# Designing a nanobody against a CAP domain protein

The target is a CAP domain-containing protein from Actinomycetes: MAELVNHARAEAGCPALRIDERLANAAQRHSADMAERNYFSHTSPDGASFVDRARAAGYPRPGGENIAKGQRSAEQVMESWMQSSGHRANILNCRFTALGMGLDTRGWVWTQVFGR

The starting binder is a nanobody (VHH): QVQLVESGGGSVQPGESLRLSCQASGRLSFFLRMAWYRQAPGKQRELVARINIVGKPIYGDSAWGRFTISRDNTRNTVYLQMTSLNVEDTAVYYCNGLAFSSSGRPGVADYWGRGTQVTVSS

Here is the predicted structure of the unmutated complex.
């Protein structure tokens, strides 16, 4: 996944993102929660946002989140996100420096969280 | 499965203009980069023009100043406007696109069209 994100960013002239384990933990927990509690939203049923989840994982400056459901490969989810202007804007935001990814295959729910 | 289809080729006289188009067929893919290459008989395939995801072009030496590449993101189409054509521009012109692989192979892949003939003769 990180290689695909950084390939798209290189084509746009943005710096590569580093993998941050704190963002990855937040992203993975959100994917798992969406699968377990059967919802699909940036906001959990408890009212937590991606900012709340990233900070709880120890990352101080989260900047964006993309979610997707149903795609069965990293390439498929990236294609979907790049076709959406809102999702694409997060991926191509040159001010982001860090990335975390999550996937839960109980619902094929993907989360990516970006950090400044 | 993504297939690139070129159109707009043909025969013209020196000094005339042509506009080539290339459109993805089948399921729409978002191309990270699109390009035009050409191959004249007995020569190696060469880059004519390339345009990245944000619309920034790069031109090969043979195209500089005469050809313009552009892309239409809503139609997923790339164009090559060729002006001041001369006999040395006679070639098969190929569309190329870089996209995420759609077929089980991880990563990115280049997709190629079958080409369109451009002939410049007096």
């Amino acid at each position: 996944m990180a290689e695909l994100v950084n390939h798209a960013r290189a084509e746009a002239g943005c710096p590569a993102l580093r993998i941050d384990e704190r963002l990855a933990n937040a992203a993975q927990r959100h994917s798992a929660d969406m699968a377990e509690r059967n919802y699909f939203s940036h906001t959990s049923p408890d009212g937590a946002s991606f900012v709340d989840r990233a900070r709880a994982a120890g990352y101080p400056r989260p900047g964006g989140e993309n979610i997707a459901k149903g795609q069965r490969s990293a390439e498929q989810v990236m294609e979907s996100w790049m076709q959406s202007s809102g999702h694409r804007a997060n991926i191509l935001n040159c001010r982001f420096t860090a990335l975390g990814m999550g996937l839960d295959t109980r619902g094929w729910v993907w989360t990516q969280v970006f950090g400044r | 499965q993504v297939q690139l289809v070129e159109s707009g080729g043909g025969s013209v006289q020196p000094g005339e203009s042509l506009r080539l188009s290339c459109q993805a067929s089948g399921r729409l893919s978002f191309f990270l980069r699109m390009a035009w290459y050409r191959q004249a008989p007995g020569k190696q395939r060469e880059l004519v023009a390339r345009i990245n995801i944000v619309g920034k072009p790069i031109y090969g030496d043979s195209a500089w100043g005469r050809f313009t590449i552009s892309r239409d993101n809503t139609r997923n189409t790339v164009y090559l406007q060729m002006t001041s054509l001369n006999v040395e521009d006679t070639a098969v012109y190929y569309c190329n696109g870089l996209a995420f692989s759609s077929s089980g192979r991880p990563g990115v892949a280049d997709y190629w069209g079958r080409g369109t003939q451009v002939t410049v003769s007096s």

The site is a helical surface running from the target's L4, H7, A8, E11 and A12 across to its E75, Q76, M78, E79, M82, Q83, R88 and L92. Numbering is sequential along each chain, with no antibody scheme. All structures and binding effects here are computed, not measured.

Each variant is built from the incumbent, the best design so far, and compared with it. Substitutions are always in the binder, and the residues they touch belong to the target.

1. In CDR1, F30 rests against the target's M82, Q83 and R88, and L32 against A8 and E11. In CDR3, G107's backbone hydrogen-bonds to E75. Is a variant with F30->Y, L32->Y and G107->V predicted to strengthen or weaken binding? To weaken it greatly, with no reliable pose remaining. All three add bulk at the interface, so crowding is plausible.

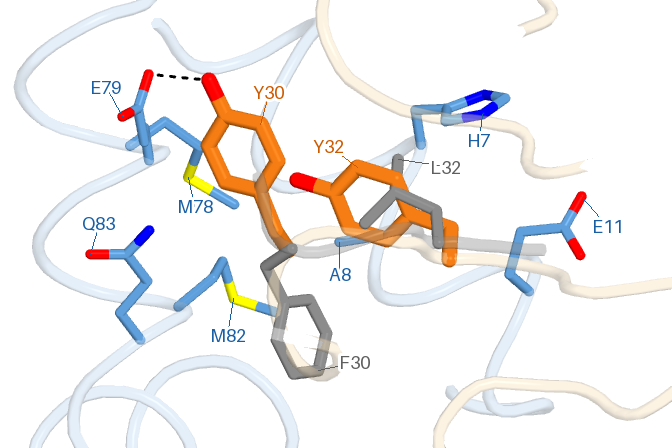
L32->Y and F30->Y near the target's A8, E11, M82 and Q83, with old side chains gray, new ones orange and target residues blue. The close-ups each come from a single predicted structure, whose polar contacts are dashed; the text counts only contacts that most of the models share.

2. CDR3's F100 lies against the target's L4, E75 and M78, while P106 grazes E75. Do F100->I and P106->I reduce predicted affinity? Yes, sharply, and the model cannot place the binder with confidence. Isoleucine may lack the ring's reach, though losing proline could also loosen the loop.

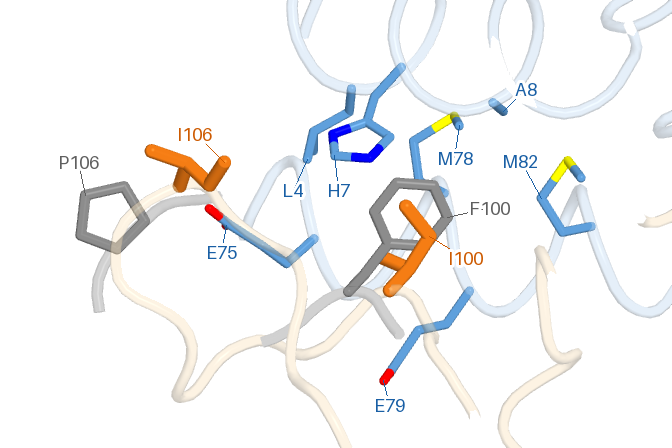
F100->I and P106->I near the target's L4, E75 and M78.

3. CDR1's R33 forms a salt bridge with the target's E11, and CDR3's V108 touches H7. Would R33->N and V108->E compromise the hold? Yes, severely in the prediction, which finds no dependable pose. Removing a positive charge and adding a negative one probably suits this acidic surface poorly.

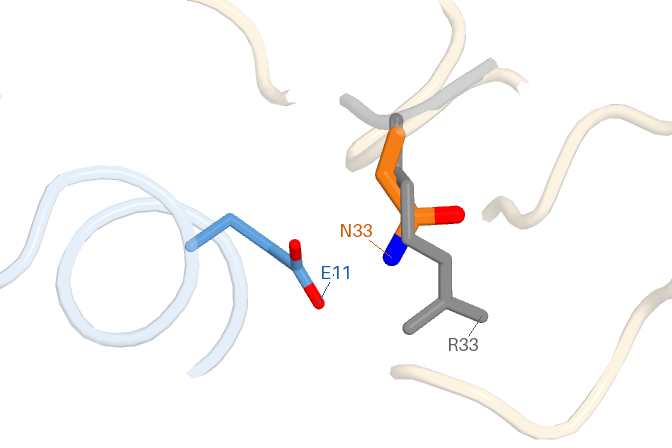
R33->N beside the target's E11, with the variant laid onto the earlier pose.

4. The backbone of CDR1's L28 hydrogen-bonds to the target's Q83, and CDR2's I53 sits against E11, A12 and L92. With L28->F and I53->V, which direction would predicted binding move? Upward, and this becomes the incumbent. F28 lies against Q83 in place of the hydrogen bond, while V53 keeps all of isoleucine's partners. The broader ring or the trimmer side chain could be responsible.

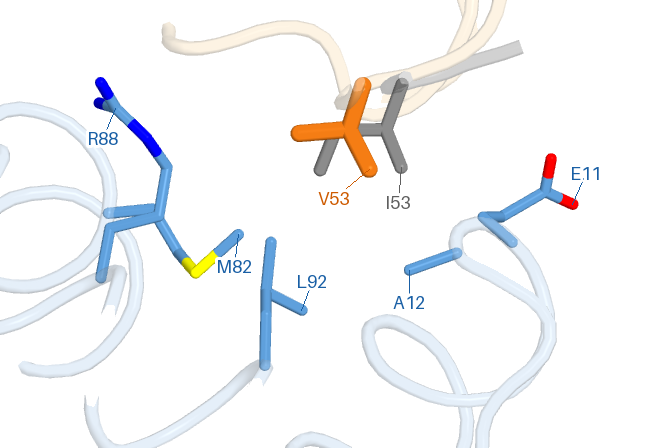
I53->V among the target's E11, A12 and L92.

5. CDR2's V54 now only brushes the target's A12 and L92, and CDR3's S101, R105 and P106 graze E75. Is a variant with V54->Y, S101->N, R105->F and P106->E expected to bind worse? Yes, worse. Y54 contacts A12 and hydrogen-bonds to L92's backbone, and the binder's S102 reaches Q76. But N101 still only grazes E75, while F105, E106 and F100 lose touch with it. A more negative CDR3 may outweigh the new contacts.

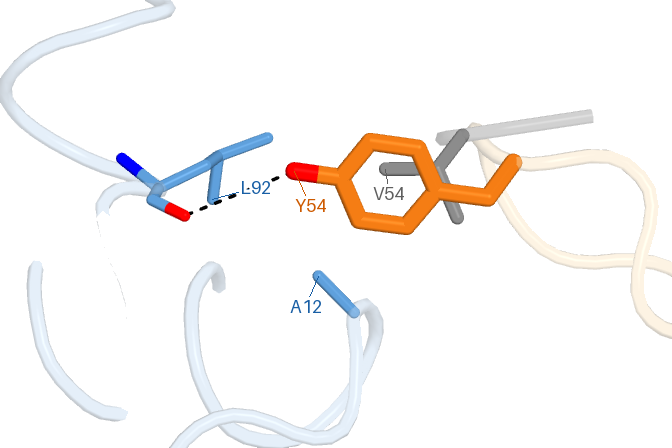
V54->Y beside the target's A12 and L92.

6. CDR1's F31 has no steady contact. In CDR3, L98 touches the target's E11, F100 spans L4, E75, M78, E79 and M82, and P106 grazes E75. Does a variant with F31->M, L98->Y, F100->Y and P106->R retain, exceed or fall short of the incumbent's predicted binding? It exceeds it, and all four carry forward.

Y100 keeps L4 and M78 and hydrogen-bonds to L4's backbone. R106 forms a salt bridge with E3 and a backbone hydrogen bond to H7. Y98 stays on E11, and M31 remains out of contact. F28 moves from Q83 to E75 and Q76, while L32 loses E11 and G107 loses its bond to E75. The new polar contacts plausibly outweigh these losses.

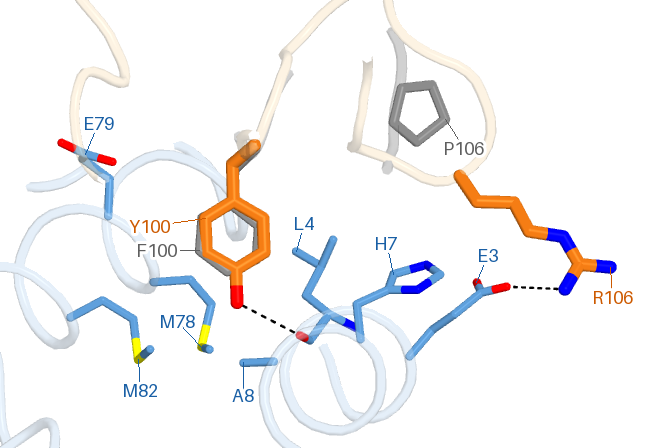
F100->Y and P106->R near the target's E3, L4, H7 and M78.

7. CDR1's S29 hydrogen-bonds to the target's Q83 and, through its backbone, to E79. CDR3's A99 and G104 have no steady partners. Are S29->A, A99->G and G104->S predicted to strengthen or weaken binding? To strengthen it, so this is the new incumbent. A29 keeps only the E79 bond, and G99 and S104 remain off the target. F30 gains E79 and L32 gains H7 and E11, though R106 leaves E3. The loops may be settling differently, but the substituted residues' own contacts don't explain the gain.

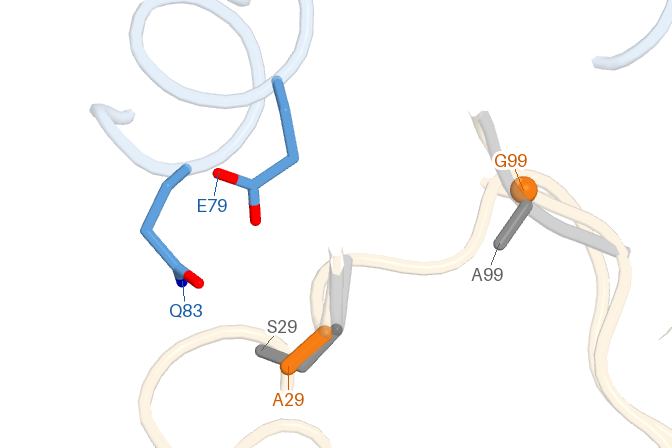
S29->A and A99->G with the target's E79 and Q83.

8. F28 now covers the target's E75, Q76 and E79, and L32 covers H7, A8 and E11. Y100 bonds to L4 and touches M78 and E79, while S101 grazes E75. Do F28->W, L32->F, Y100->V and S101->Y reduce predicted affinity? Yes, drastically, leaving no credible pose. Valine cannot supply Y100's hydroxyl, and the three larger side chains may fit badly.

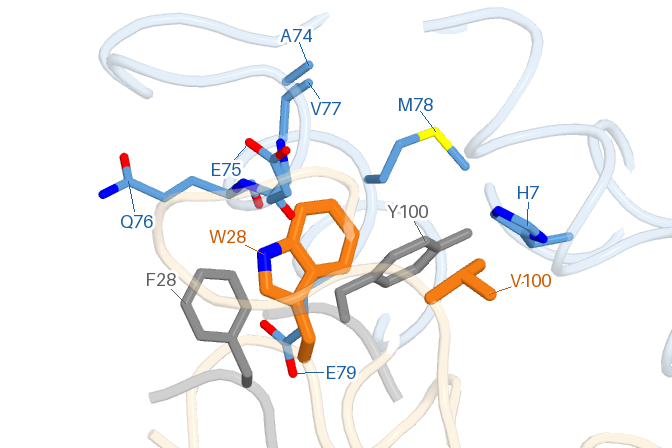
Y100->V and F28->W near the target's E75, Q76, M78 and E79, with the variant laid onto the earlier pose.

9. F30 contacts the target's E79, M82, Q83 and R88, Y100 spans L4, M78 and E79, and G107 skims L4 and E75. Would F30->I, Y100->N and G107->R compromise the modelled hold? Yes, badly, and the placement becomes uncertain. Removing both rings probably strips away much of the packing around the target's methionines.

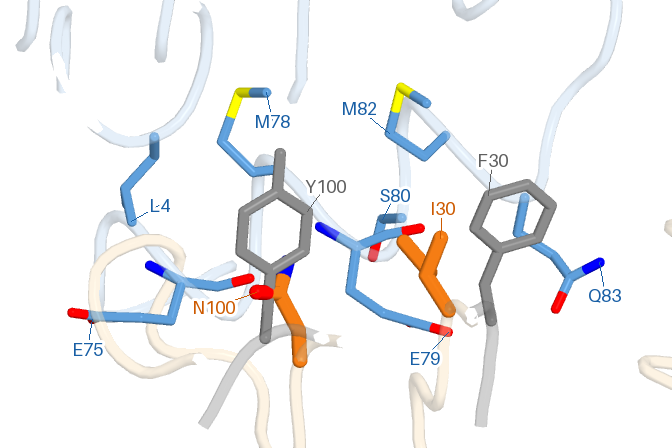
Y100->N and F30->I near the target's L4, M78 and M82, with the variant laid onto the earlier pose.

10. CDR1's R27 brushes the target's Q76, F30 lies by M82, V53 meets E11, A12 and L92, and R106 skims L4 and H7. With R27->K, F30->W, V53->I and R106->G, where would predicted binding go? Far downward, with no trustworthy pose. The starting design docks with I53, so suspicion falls more on the bulky tryptophan or the flexible glycine.

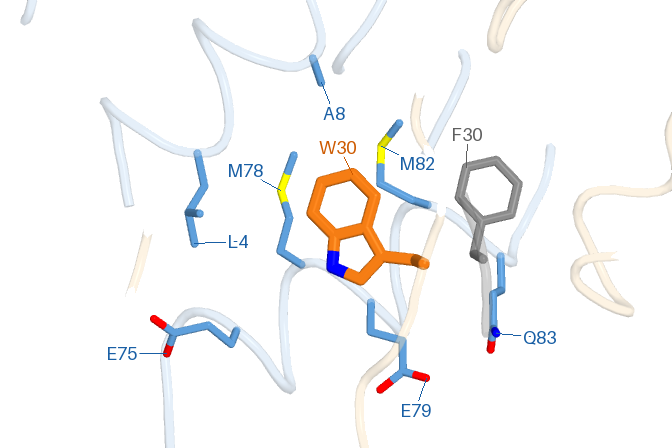
F30->W near the target's E79, M82 and Q83.

11. F28 and F30 share the target's E79, and CDR2's N52 hydrogen-bonds to E11's backbone. Is a variant with F28->L, F30->Y and N52->R expected to bind worse? Yes, much worse, and the pose shifts. L28 only brushes Q83, Y30 moves to R88 and L92, and R52 bonds to A10's backbone while touching E11, A12 and G13. L32 and V53 gain contacts around A12, but A29 loses E79, L32 loses H7 and R33 loses packing against E11. The new contacts apparently compensate poorly.

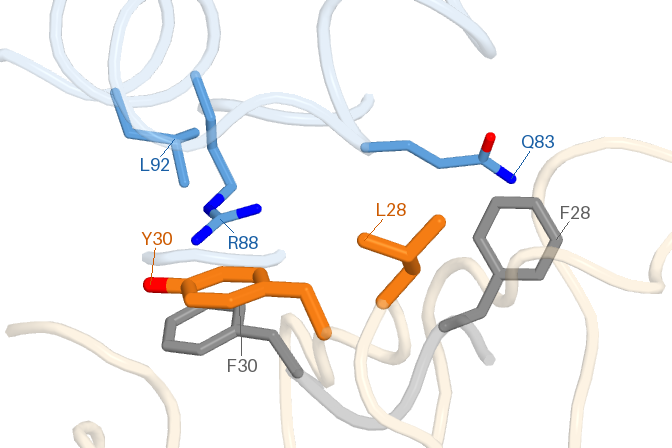
F30->Y and F28->L near the target's Q83, R88 and L92, with the old binder laid onto the new pose.

12. V53 nestles against the target's E11, A12 and L92, and G107 skims L4 and E75. Do V53->L and G107->L retain, exceed or fall short of the incumbent's predicted binding? They fall far short. L53 keeps the same partners and L107 reaches E3 and L4, but F30 and Y100 both lose E79. The extra bulk may prop the binder away from that helix.

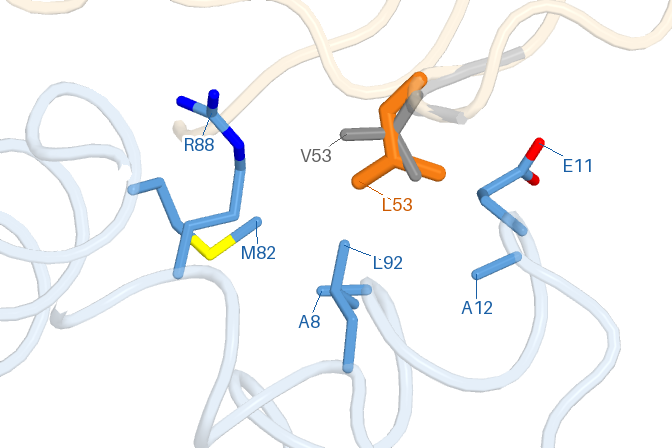
V53->L among the target's E11, A12 and L92.

13. F28 and F30 line the target's helix from E75 to Q83, N52 bonds to E11's backbone, and S101 grazes E75. Are F28->W, F30->V, N52->Q and S101->A predicted to strengthen or weaken binding? To weaken it greatly, with no convincing pose. Valine offers less surface than phenylalanine, and glutamine may overshoot asparagine's hydrogen bond.

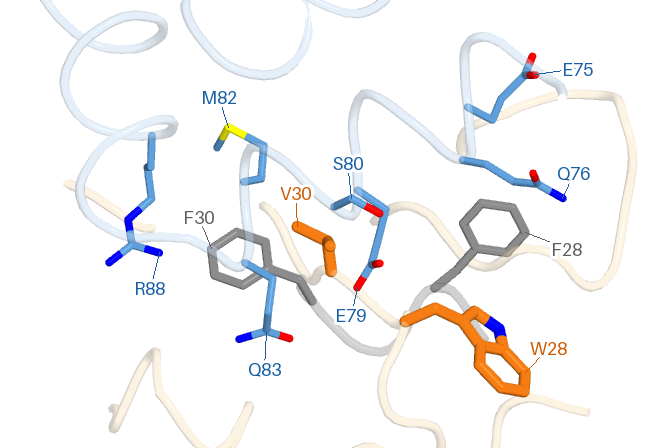
F30->V and F28->W near the target's Q76, E79 and M82, with the variant laid onto the earlier pose.

14. F28 touches the target's E75, Q76 and E79, L32 and V108 share H7, and Y100 bonds to L4. Do F28->L, L32->Y, Y100->T and V108->L reduce predicted affinity? Yes, steeply, and no pose is well supported. Two contacting rings disappear while side chains beside H7 grow, and either change could spoil the fit.

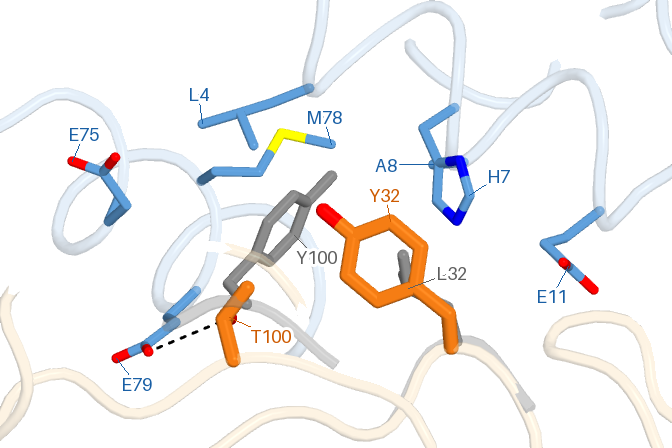
L32->Y and Y100->T near the target's L4, H7, A8 and M78.

15. L32 lies across the target's H7, A8 and E11, and N52 bonds to E11's backbone. Would L32->I and N52->F compromise the predicted hold? Yes, heavily, leaving the docking unresolved. Phenylalanine cannot make that side-chain hydrogen bond, and isoleucine's earlier branch point may fit the helix less well.

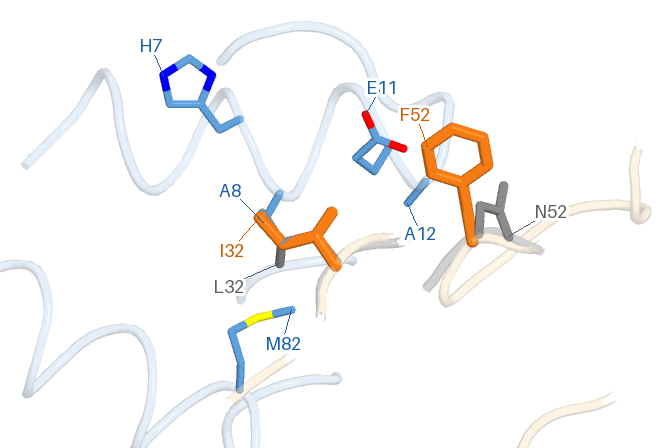
L32->I and N52->F near the target's H7, A8 and E11, with the variant laid onto the earlier pose.

16. F30 sits by the target's M82 and R88, Y98 against E11, and V108 against H7. With F30->Y, Y98->M and V108->E, which way would predicted binding move? Far downward, again without a reliable pose. Y30 and E108 both recur from earlier large losses, suggesting an awkward hydroxyl or an unwelcome charge, though neither is tested alone.

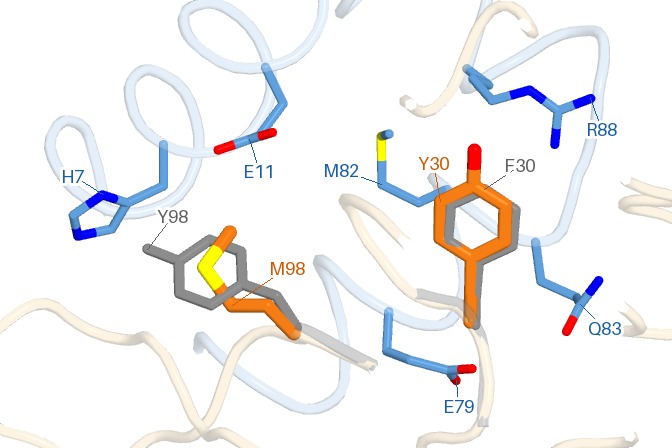
F30->Y and Y98->M near the target's E11, M82 and R88, with the variant laid onto the earlier pose.

17. L32 and Y98 both touch the target's E11, with L32 also on H7 and A8. Is a variant with L32->F and Y98->R expected to bind worse? Yes, worse. F32 keeps H7 and E11 but loses A8, and R98 only brushes H7 and E11, forming no salt bridge. F30 loses R88, V53 loses E11 and V54 loses A12, suggesting that the binder sits less snugly.

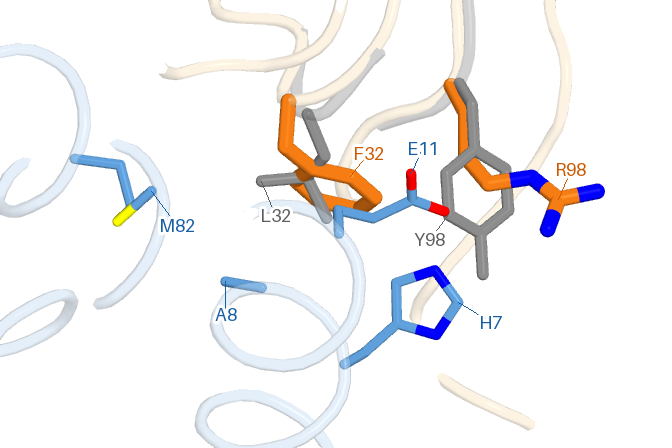
L32->F and Y98->R near the target's H7, A8 and E11.

The best design is variant 7, predicted to bind far better than the start, with a confidently modelled interface: QVQLVESGGGSVQPGESLRLSCQASGRFAFMLRMAWYRQAPGKQRELVARINVVGKPIYGDSAWGRFTISRDNTRNTVYLQMTSLNVEDTAVYYCNGYGYSSSSRRGVADYWGRGTQVTVSS

It carries L28->F, S29->A, F31->M, I53->V, L98->Y, A99->G, F100->Y, G104->S and P106->R.

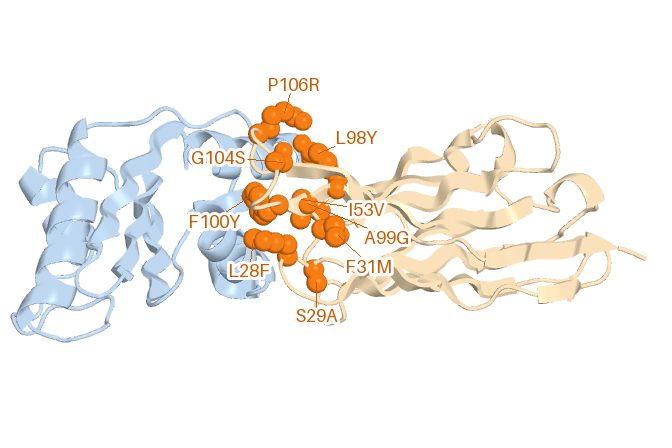
The final complex, with the target pale blue, the binder pale orange and side chains that differ from the start as orange spheres.

What does this target want? Every variant combines substitutions, so preferences at single positions are inferences. The predictions favor three aromatic binder residues: F28 along the target's E75, Q76 and E79, F30 against M82, Q83 and R88, and Y100 over L4 and M78, with its hydroxyl available to L4's backbone. The backbones of A29 and F30 bond to E79, and the framework's N73 and N76 bond to Q83.

Around the target's E11, they favor R33 for the salt bridge, N52 for the backbone hydrogen bond, and Y98 for packing. Modest hydrophobic side chains complete the fit: L32 across H7 and A8, V53 and V54 by A12, and V108 on H7.

They disfavor variants that replace F30 or N52, remove the ring at 100, put a ring at 32, enlarge G107 or add negative charge to CDR3. New contacts are no guarantee of better predicted binding when the binder loses its seat on E11 or E79.